User: I have a nanobody and the target it is meant to bind, an HMA domain-containing protein from the grass family, Poaceae.
Target sequence: MLQQKIVIQLSMSCDKSRSKALTLAARAAGVTSMGITGDGRDQLEVVGDGVDPVCLVSCLRKKLGHAQII
Starting nanobody sequence: QVQLVESGGGLVQAGGSLRLSCAASGITVSDYDLGWYRQAPGKERELVAGITRRYGKAYYADSVKGRFTISRDNAKNTVYLQMNSLKPEDTAVYYCAAIDEDDDDPEYWGQGTQVTVSS

Computed backbone of the complex, before any changes:
């Protein structure tokens, strides 16, 4: 079984923004796991199957500001 | 009236385990995203674990991943947090919270239950 792994750079690294990023990722179709990564704890890592990365990034940008797939 | 009531907190030594319960009334837990948050003295409240409405997809803060497990019992309208391999830094008041489907932030909060991990 092949899985998608998507890493998204966020502009904010406070606890509130990390919590919101996790919540939004968890609601996305196809996502099976998610976590905060990166040295600044400012990257969202998503693993799943059938995930629409454009839709996920659009939602993150709408709610959190900057978001960019790495 | 929505009520979230936490229980199961207490004093435990490092390396130990606790299970927290969040009994809900006024909502059906499968219709909300439910989360456990914690607040240590002098710090802001932070998400520890969450579980999505309907499918029950669990997600965790990086600091507790692999040690804590969130679960939901729809028949009892209750959400649980199993905390294993506890560390002194896990010491906090733990809150159950519910996020409405139209919101990204919790709308309802419990009163909290104290967890103290001694070394």
């Amino acid at each position: 079984m092949l899985q998608q792994k998507i890493v998204i750079q966020l502009s904010m690294s406070c606890d509130k923004s990390r919590s919101k990023a996790l919540t939004l990722a968890a609601r996305a179709a196809g996502v099976t796991s998610m976590g905060i990564t990166g040295d600044g704890r400012d990257q969202l890592e998503v693993v799943g199957d059938g995930v629409d990365p454009v839709c996920l990034v659009s939602c993150l940008r709408k709610k959190l500001g900057h978001a960019q797939i790495i | 009236q929505v009520q979230l009531v936490e229980s199961g907190g207490g004093l435990v030594q490092a390396g130990g385990s606790l299970r927290l319960s969040c009994a809900a009334s006024g909502i059906t837990v499968s219709d909300y995203d439910l989360g456990w948050y914690r607040q240590a003295p002098g710090k802001e409240r932070e998400l520890v674990a969450g579980i999505t409405r309907r499918y029950g997809k669990a997600y965790y803060a990086d600091s507790v991943k692999g040690r804590f497990t969130i679960s939901r019992d729809n028949a009892k309208n209750t959400v649980y947090l199993q905390m294993n391999s506890l560390k002194p830094e896990d010491t906090a008041v733990y809150y159950c919270a519910a996020i409405d489907e139209d919101d990204d932030d919790p709308e309802y909060w419990g009163q909290g239950t104290q967890v103290t991990v001694s070394s």
Residue numbers here run sequentially along each chain as shown, not by an antibody numbering scheme. What does the site look like?

Expert: Everything here about structure or binding is computed, not measured, so treat it as prediction rather than experimental finding. The modelled site mixes greasy and charged surface. The target's Leu22, Ala26 and Met34 offer nonpolar contact, while its Lys20, Arg27, Arg41 and Lys63 bring positive charge, and its Asp15 is an acidic spot.

In the starting nanobody, Asp33 in CDR1 forms a salt bridge with the target's Arg27. In CDR2, Tyr59 packs on Leu22, Thr23, Ala26 and Met34, Thr52 packs on Ala26, and the Lys57 side chain hydrogen-bonds to the target's backbone. In CDR3, Asp104 and Asp105 form salt bridges with Lys63 and Lys20, and the backbone of Asp103 hydrogen-bonds to Arg27. Framework residues add more, including Asp62 with Arg41 and Leu47 with Ser19 and Leu22.

User: Start with CDR1. What does Asp33→Phe do to the predicted strength of the complex?

Expert: It weakens it, according to the model. Asp33 had its salt bridge with the target's Arg27, and with Phe33 the model no longer settles on a reliable placement at the site. A likely reason is that a bulky, nonpolar ring offers nothing polar to a charged partner. The starting design remains the current lead.

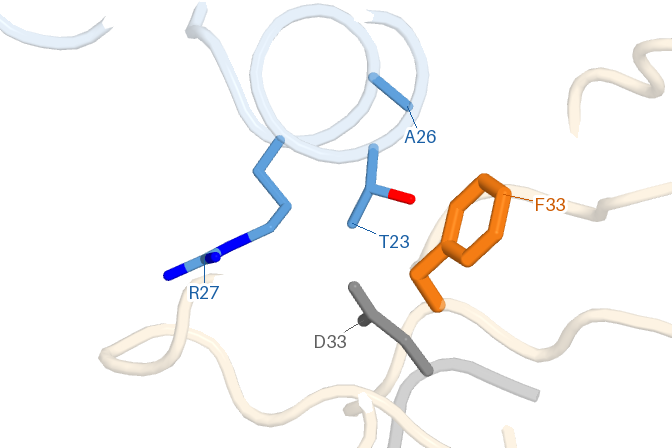
Asp33→Phe, with the old side chain in gray, the new one in orange and the target's Thr23, Ala26 and Arg27 in blue. Here and below, any dashes link polar atoms that lie close in one sampled model; a bond that most other predictions lack is treated as absent in the text.

User: Now CDR2. Suppose someone swapped in Tyr59→Asp. Would that be an upgrade for binding?

Expert: No, the prediction is a downgrade. Tyr59 lay against the target's Leu22, Thr23, Ala26 and Met34, and no trustworthy arrangement emerges for Asp59. The small, charged side chain probably suits this largely nonpolar patch poorly, where an aromatic ring can cover it. The starting design stays in the lead.

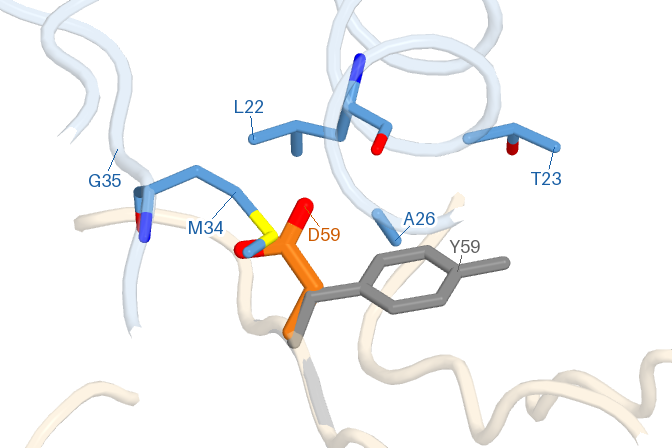
Tyr59→Asp, laid onto the earlier design's pose, near the target's Leu22, Thr23, Ala26, Met34 and Gly35.

User: Take two CDR3 substitutions together, Ile99→Val and Asp105→Gly. Classify their joint effect on binding to the target as increased, decreased, or unchanged.

Expert: Decreased, as predicted. Ile99 made only slight contact with the target's Thr23 and Arg27, whereas Asp105 held a salt bridge with Lys20. The model is unsure how the double variant sits. Gly105 has no charge to offer Lys20, which may contribute, but the pair was modelled together and neither substitution can be blamed alone. The lead is unchanged.

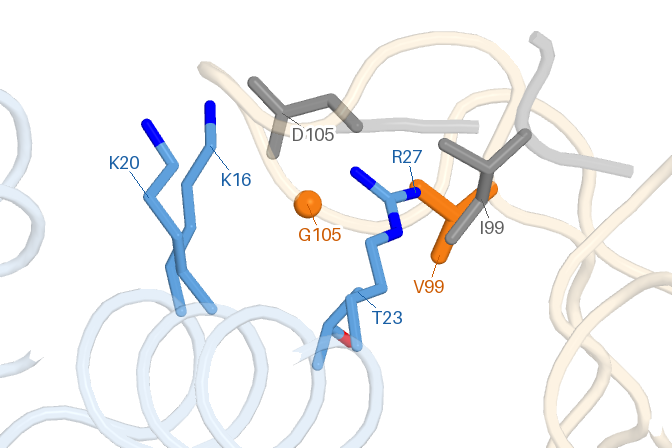
Ile99→Val and Asp105→Gly, near the target's Lys16, Lys20, Thr23 and Arg27.

User: Another pair, Thr52→Asn in CDR2 and Asp104→Glu in CDR3. In which direction do they push binding?

Expert: Upward, in the model's ranking, so both carry forward into the current lead. Asn52 still packs on the target's Ala26, as Thr52 did. Asp104 packed on Lys20 and Lys63 and paired with Lys63; Glu104 keeps all of that, also packs on Leu24, and adds a salt bridge with Arg27. Elsewhere, Tyr55 now packs on Ala29, and the backbone of Glu101 hydrogen-bonds to Arg27. Glu keeps the negative charge on a longer side chain, which may help it engage more of the basic surface. How much each substitution contributes is not known.

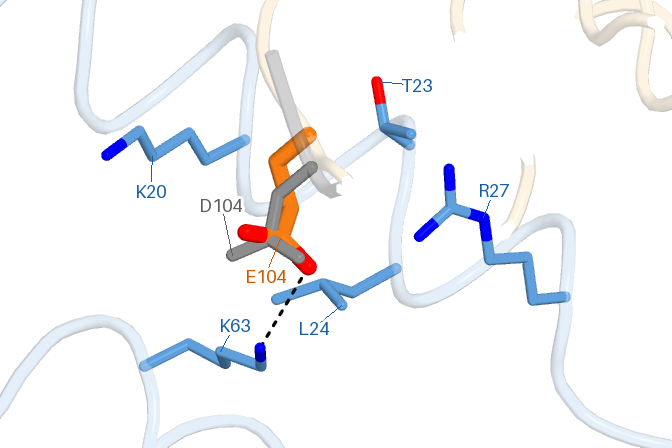
Asp104→Glu, near the target's Lys20, Thr23, Leu24, Arg27 and Lys63.

User: Suppose Asp103→Pro were introduced into that lead, in CDR3. What would happen to its binding?

Expert: It would probably weaken a great deal. Asp103 reached the target's Arg27 through a backbone hydrogen bond, and the model cannot place the Pro103 variant with any assurance. Pro also removes a negative charge close to a positive residue, which may be part of the cost. The current lead is kept.

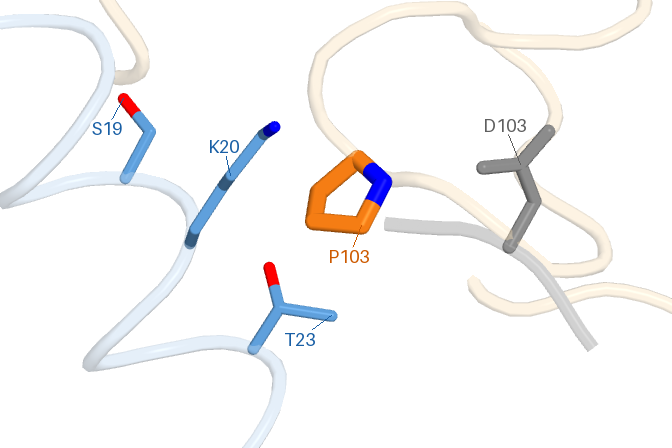
Asp103→Pro, laid onto the earlier design's pose, near the target's Ser19, Lys20 and Thr23.

User: Back to CDR1, with a ring that carries a hydroxyl. Tell me plainly whether Asp33→Tyr helps or harms the binder's binding.

Expert: It harms it, and the predicted drop is large. The salt bridge between Asp33 and the target's Arg27 has no dependable replacement in the model. As with Phe33, the likely difficulty is bulk: Tyr is far larger than Asp, and its hydroxyl does not rescue it. Asp33 stays in the current lead.

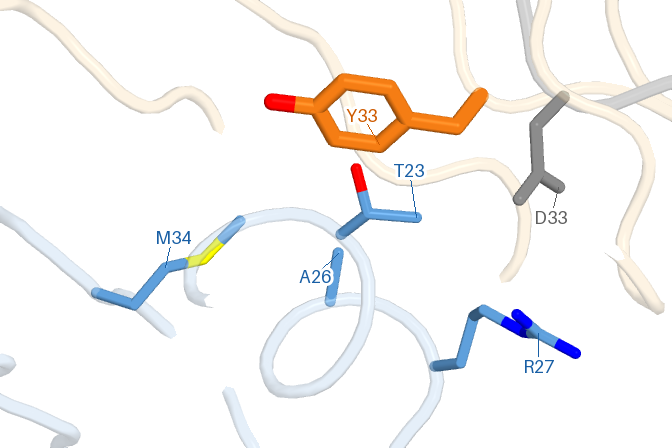
Asp33→Tyr, near the target's Thr23, Ala26, Arg27 and Met34.

User: What does Ile99→Trp, in CDR3, do to the strength of the complex?

Expert: It is predicted to weaken it severely. Ile99 only grazes the target's Arg27 in the current lead, so little direct contact was at stake. Even so, the model loses its grip on where the Trp99 variant sits. Trp is much bulkier than Ile, and the space may not accommodate it. The lead does not change.

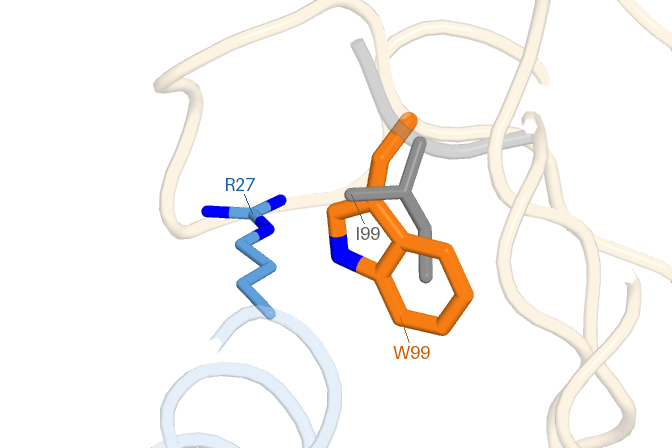
Ile99→Trp, laid onto the earlier design's pose, near the target's Arg27.

User: Suppose someone swapped in Tyr59→Trp in CDR2 and Glu104→Pro in CDR3 at once. Would that be an upgrade for binding?

Expert: No, a steep downgrade is expected. Tyr59 covered Leu22, Thr23, Ala26 and Met34 on the target, while Glu104 packed on Lys20, Leu24 and Lys63 and formed salt bridges with Arg27 and Lys63. The double variant has no well-defined interface in the model. Pro104 cannot form those salt bridges, a plausible part of the loss, but this pair does not show how Trp59 would do by itself. The current lead stands.

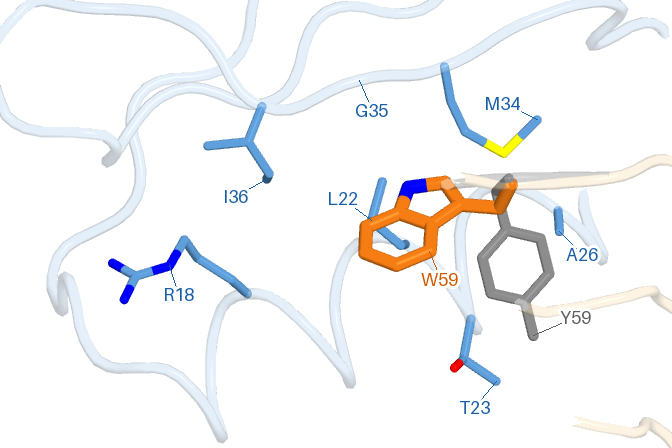
Tyr59→Trp, laid onto the earlier design's pose, near the target's Leu22, Thr23, Ala26, Met34 and Ile36.

User: Consider Tyr59→Arg alone. Classify its effect on binding to the target as increased, decreased, or unchanged.

Expert: Decreased, and by a wide margin in the prediction. The contacts Tyr59 made with the target's Leu22, Thr23, Ala26 and Met34 are not reliably replaced. Arg is long enough to reach across a surface, but its positive charge is probably a poor match for a mostly nonpolar patch, much as the negative charge of Asp59 seemed to be. Tyr59 remains in the lead.

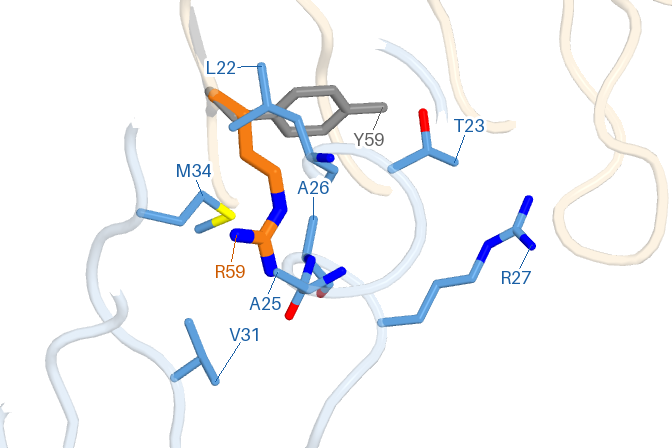
Tyr59→Arg, laid onto the earlier design's pose, near the target's Leu22, Thr23, Ala26, Arg27 and Met34.

User: Next, Ala58→Leu in CDR2 with Asp103→Lys in CDR3. In which direction does the pair push binding?

Expert: Sharply downward, by prediction. Ala58 had only marginal contact with the target's Met34, while the backbone of Asp103 hydrogen-bonded to Arg27. Neither new residue gets a convincing placement. Lys103 puts positive charge near the positive Arg27, which may cause repulsion, though the larger Leu58 could also be involved. The two effects cannot be separated here, and the current lead is retained.

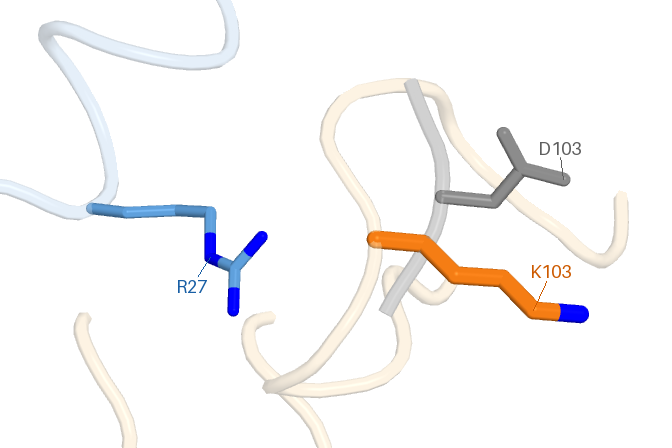
Asp103→Lys, near the target's Arg27.

User: Suppose Asp100→Lys were introduced into the binder, also in CDR3. What would happen to its binding?

Expert: Probably little change at all, as modelled. Residue 100 hydrogen-bonds to the target's Arg27 through its backbone, and that contact is the same with Asp or Lys. Since the side chain itself makes no listed contact with the target, reversing its charge may simply matter little. The substitution is not carried forward.

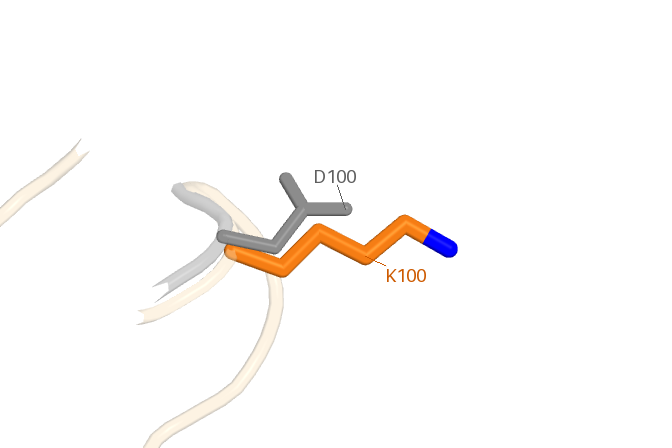
Asp100→Lys, with no target residue close enough to be drawn.

User: Position 33 again, this time keeping the acid. Tell me plainly whether Asp33→Glu helps or harms the binder's binding.

Expert: It harms it, the model suggests. Yet Glu33 keeps the salt bridge with the target's Arg27 and packs on that residue too. The binder's Glu44 also moves out of its close approach to the target's Asp15, which should relieve some repulsion if anything. The contacts therefore don't account for the decline. Asp33 is still the residue in the current lead.

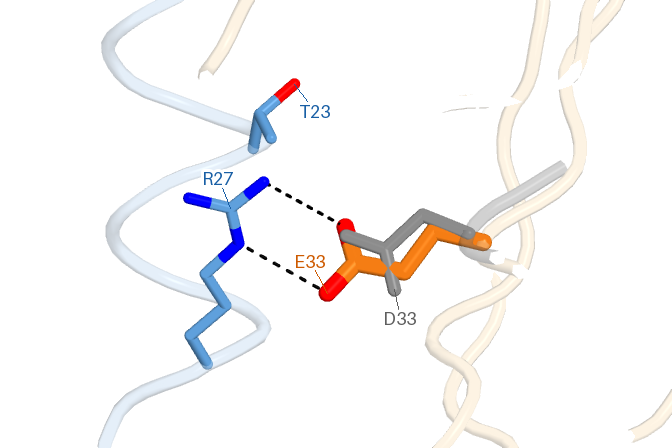
Asp33→Glu, near the target's Thr23 and Arg27.

User: What does Ile99→Met do to the strength of the complex?

Expert: It weakens it markedly, on the model's estimate. Ile99 still touches the target's Arg27 only lightly, and the Met99 variant yields no pose worth relying on. Met is nonpolar like Ile, so polarity is not an obvious culprit, and such a light contact does not explain so large a loss. The lead keeps Ile99.

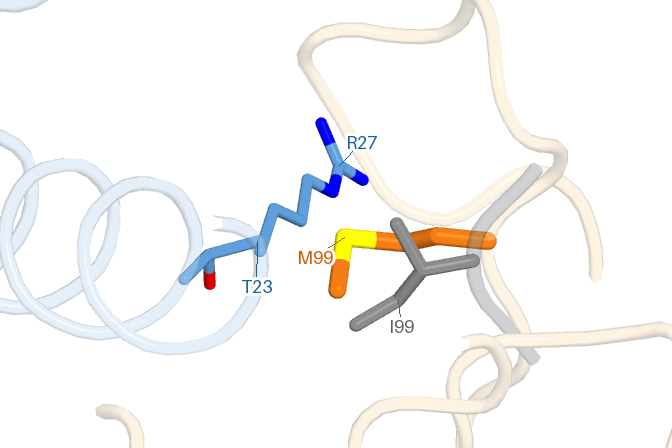
Ile99→Met, laid onto the earlier design's pose, near the target's Thr23 and Arg27.

User: Suppose someone swapped in Asn52→Arg in CDR2. Would that be an upgrade for binding?

Expert: No, a major downgrade is predicted. Asn52 packs on the target's Ala26, and the model finds no secure position for its replacement. Arg is much larger than Asn and brings positive charge to a neighborhood that includes the target's Arg27, so crowding or repulsion may be responsible. The current lead keeps Asn52.

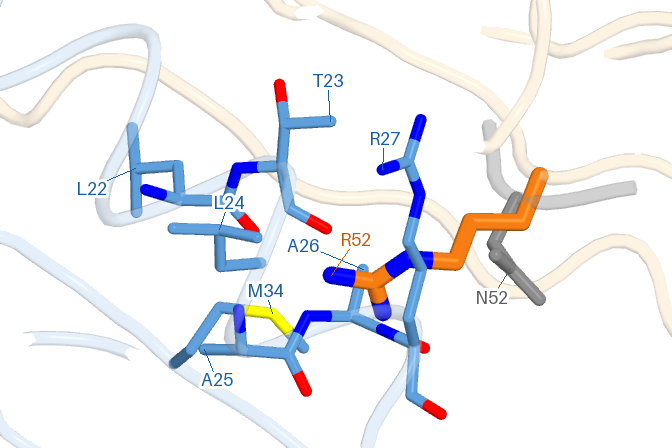
Asn52→Arg, laid onto the earlier design's pose, near the target's Leu22, Thr23, Ala26, Arg27 and Met34.

User: Now Lys57→Met, also in CDR2. Classify its effect on binding to the target as increased, decreased, or unchanged.

Expert: Increased, in the prediction, so Met57 joins the current lead. Lys57 hydrogen-bonded to the backbone of the target's Ala26, Ala28 and Val31 and packed on Ala26 and Met34. Met57 gives up those hydrogen bonds but packs on Ala26, Val31, Thr32 and Met34. Ile99 now packs on Thr23, while Glu104 loses its salt bridge with Arg27. The gain may come from a nonpolar side chain suiting this largely nonpolar patch better than a charged one.

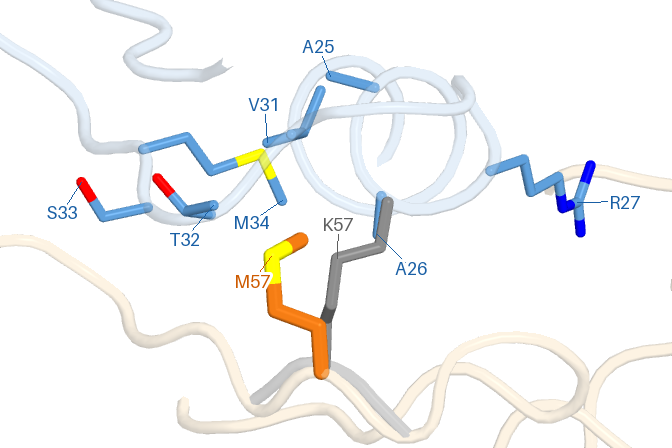
Lys57→Met, near the target's Ala26, Val31, Thr32, Ser33 and Met34.

User: With Met57 in place, try Asp33→Gln in CDR1. In which direction does it push binding?

Expert: Upward, the model predicts, and Gln33 enters the current lead. Asp33 had a salt bridge with the target's Arg27; Gln33 replaces it with a hydrogen bond to Arg27 and another to the backbone of Thr23. There are losses as well: Tyr55 no longer packs on Ala29, Met57 on Met34, or Tyr59 on Thr23. Gln is polar but uncharged, and its ability to serve both partners may outweigh what is given up.

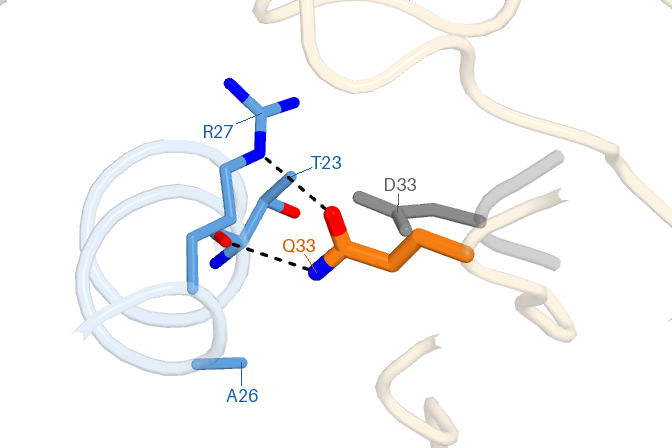
Asp33→Gln, near the target's Thr23, Ala26 and Arg27.

User: Suppose Asn52→Phe were introduced into this lead. What would happen to its binding?

Expert: It would likely weaken substantially. Asn52 now both packs on the target's Ala26 and hydrogen-bonds to its backbone. Phe52 packs on Ala26 and Arg27, and Met57 regains its contact with Met34, but the hydrogen bond is gone. Phe has no polar group to replace it, and its bulk may be unwelcome here, as Arg52's may have been. Asn52 stays.

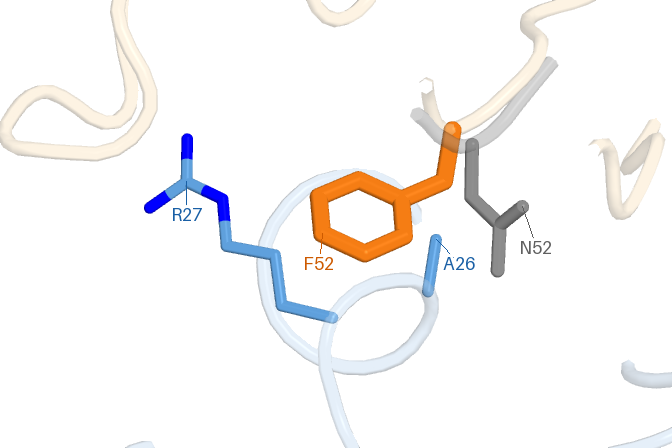
Asn52→Phe, near the target's Ala26 and Arg27.

User: And Tyr59→Gly in CDR2. Tell me plainly whether it helps or harms the binder's binding.

Expert: It harms it badly, by the model's reckoning. Tyr59 packs on the target's Leu22, Ala26 and Met34, and Gly59 leaves the model without a clear picture of the interface. Gly has no side chain to cover that patch, the probable reason for the loss. The current lead is unchanged.

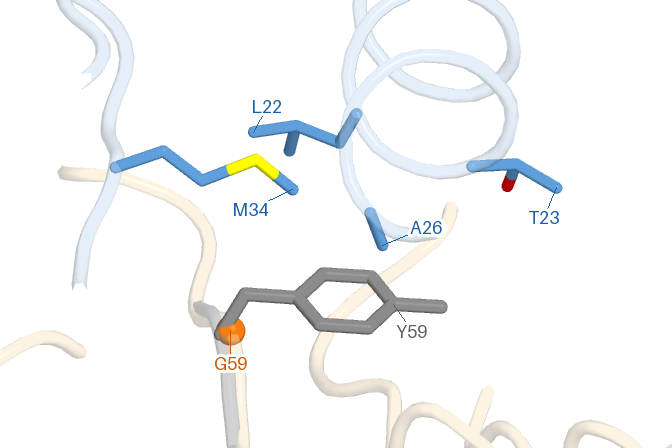
Tyr59→Gly, laid onto the earlier design's pose, near the target's Leu22, Thr23, Ala26 and Met34.

User: Which design comes out best overall?

Expert: The one carrying Asp33→Gln, Thr52→Asn, Lys57→Met and Asp104→Glu. It is predicted to bind far better than the starting nanobody, with moderate confidence in the modelled interface.
Best design sequence: QVQLVESGGGLVQAGGSLRLSCAASGITVSDYQLGWYRQAPGKERELVAGINRRYGMAYYADSVKGRFTISRDNAKNTVYLQMNSLKPEDTAVYYCAAIDEDDEDPEYWGQGTQVTVSS

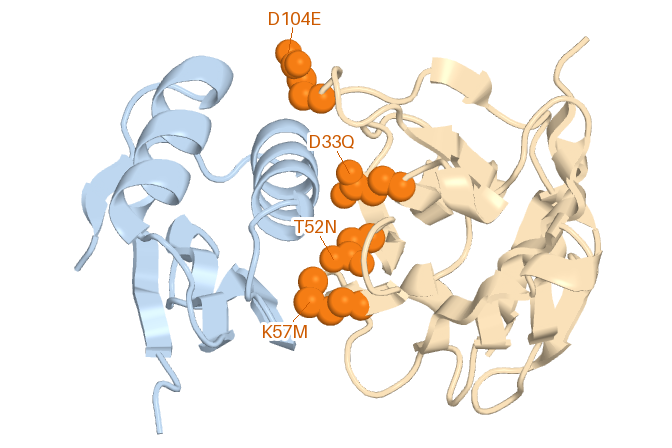
The whole final complex, with the target in pale blue, the binder in pale orange and the side chains that differ from the start as orange spheres.

User: What does this target seem to want from a binder?

Expert: The predictions favor a nonpolar center with polar and acidic contacts around it. Tyr59 is the clearest anchor: it covers the target's Leu22, Ala26 and Met34, and Asp, Arg and Gly all fare worse there. Trp59 was only modelled alongside Pro104, so it remains an open question. Nearby, Met57 is favored over Lys57, consistent with a nonpolar side chain against Ala26, Val31 and Thr32.

Position 33 favors Gln, which serves both Arg27 and Thr23. Phe and Tyr do worse, and so does Glu despite keeping its salt bridge, so charge pairing alone is not a sufficient guide. At position 52, a compact polar Asn is favored over Arg or Phe, though its advantage over Thr was never separated from Asp104→Glu.

In CDR3, acidic side chains suit the basic surface: Glu104 pairs with Lys63, and Asp105 with Lys20. The evidence is shared, since every substitution at 104 and 105 was paired with another. Asp103 is best left alone; Pro there is costly by itself, and Lys did badly alongside Leu58. Ile99 is also best kept, since Trp and Met are both strongly disfavored, even though its contacts don't show why. Position 100 looks tolerant, at least of Lys.

What the predictions advise against is charge or an empty space at 59, bulk at 52, and aromatic rings at 33.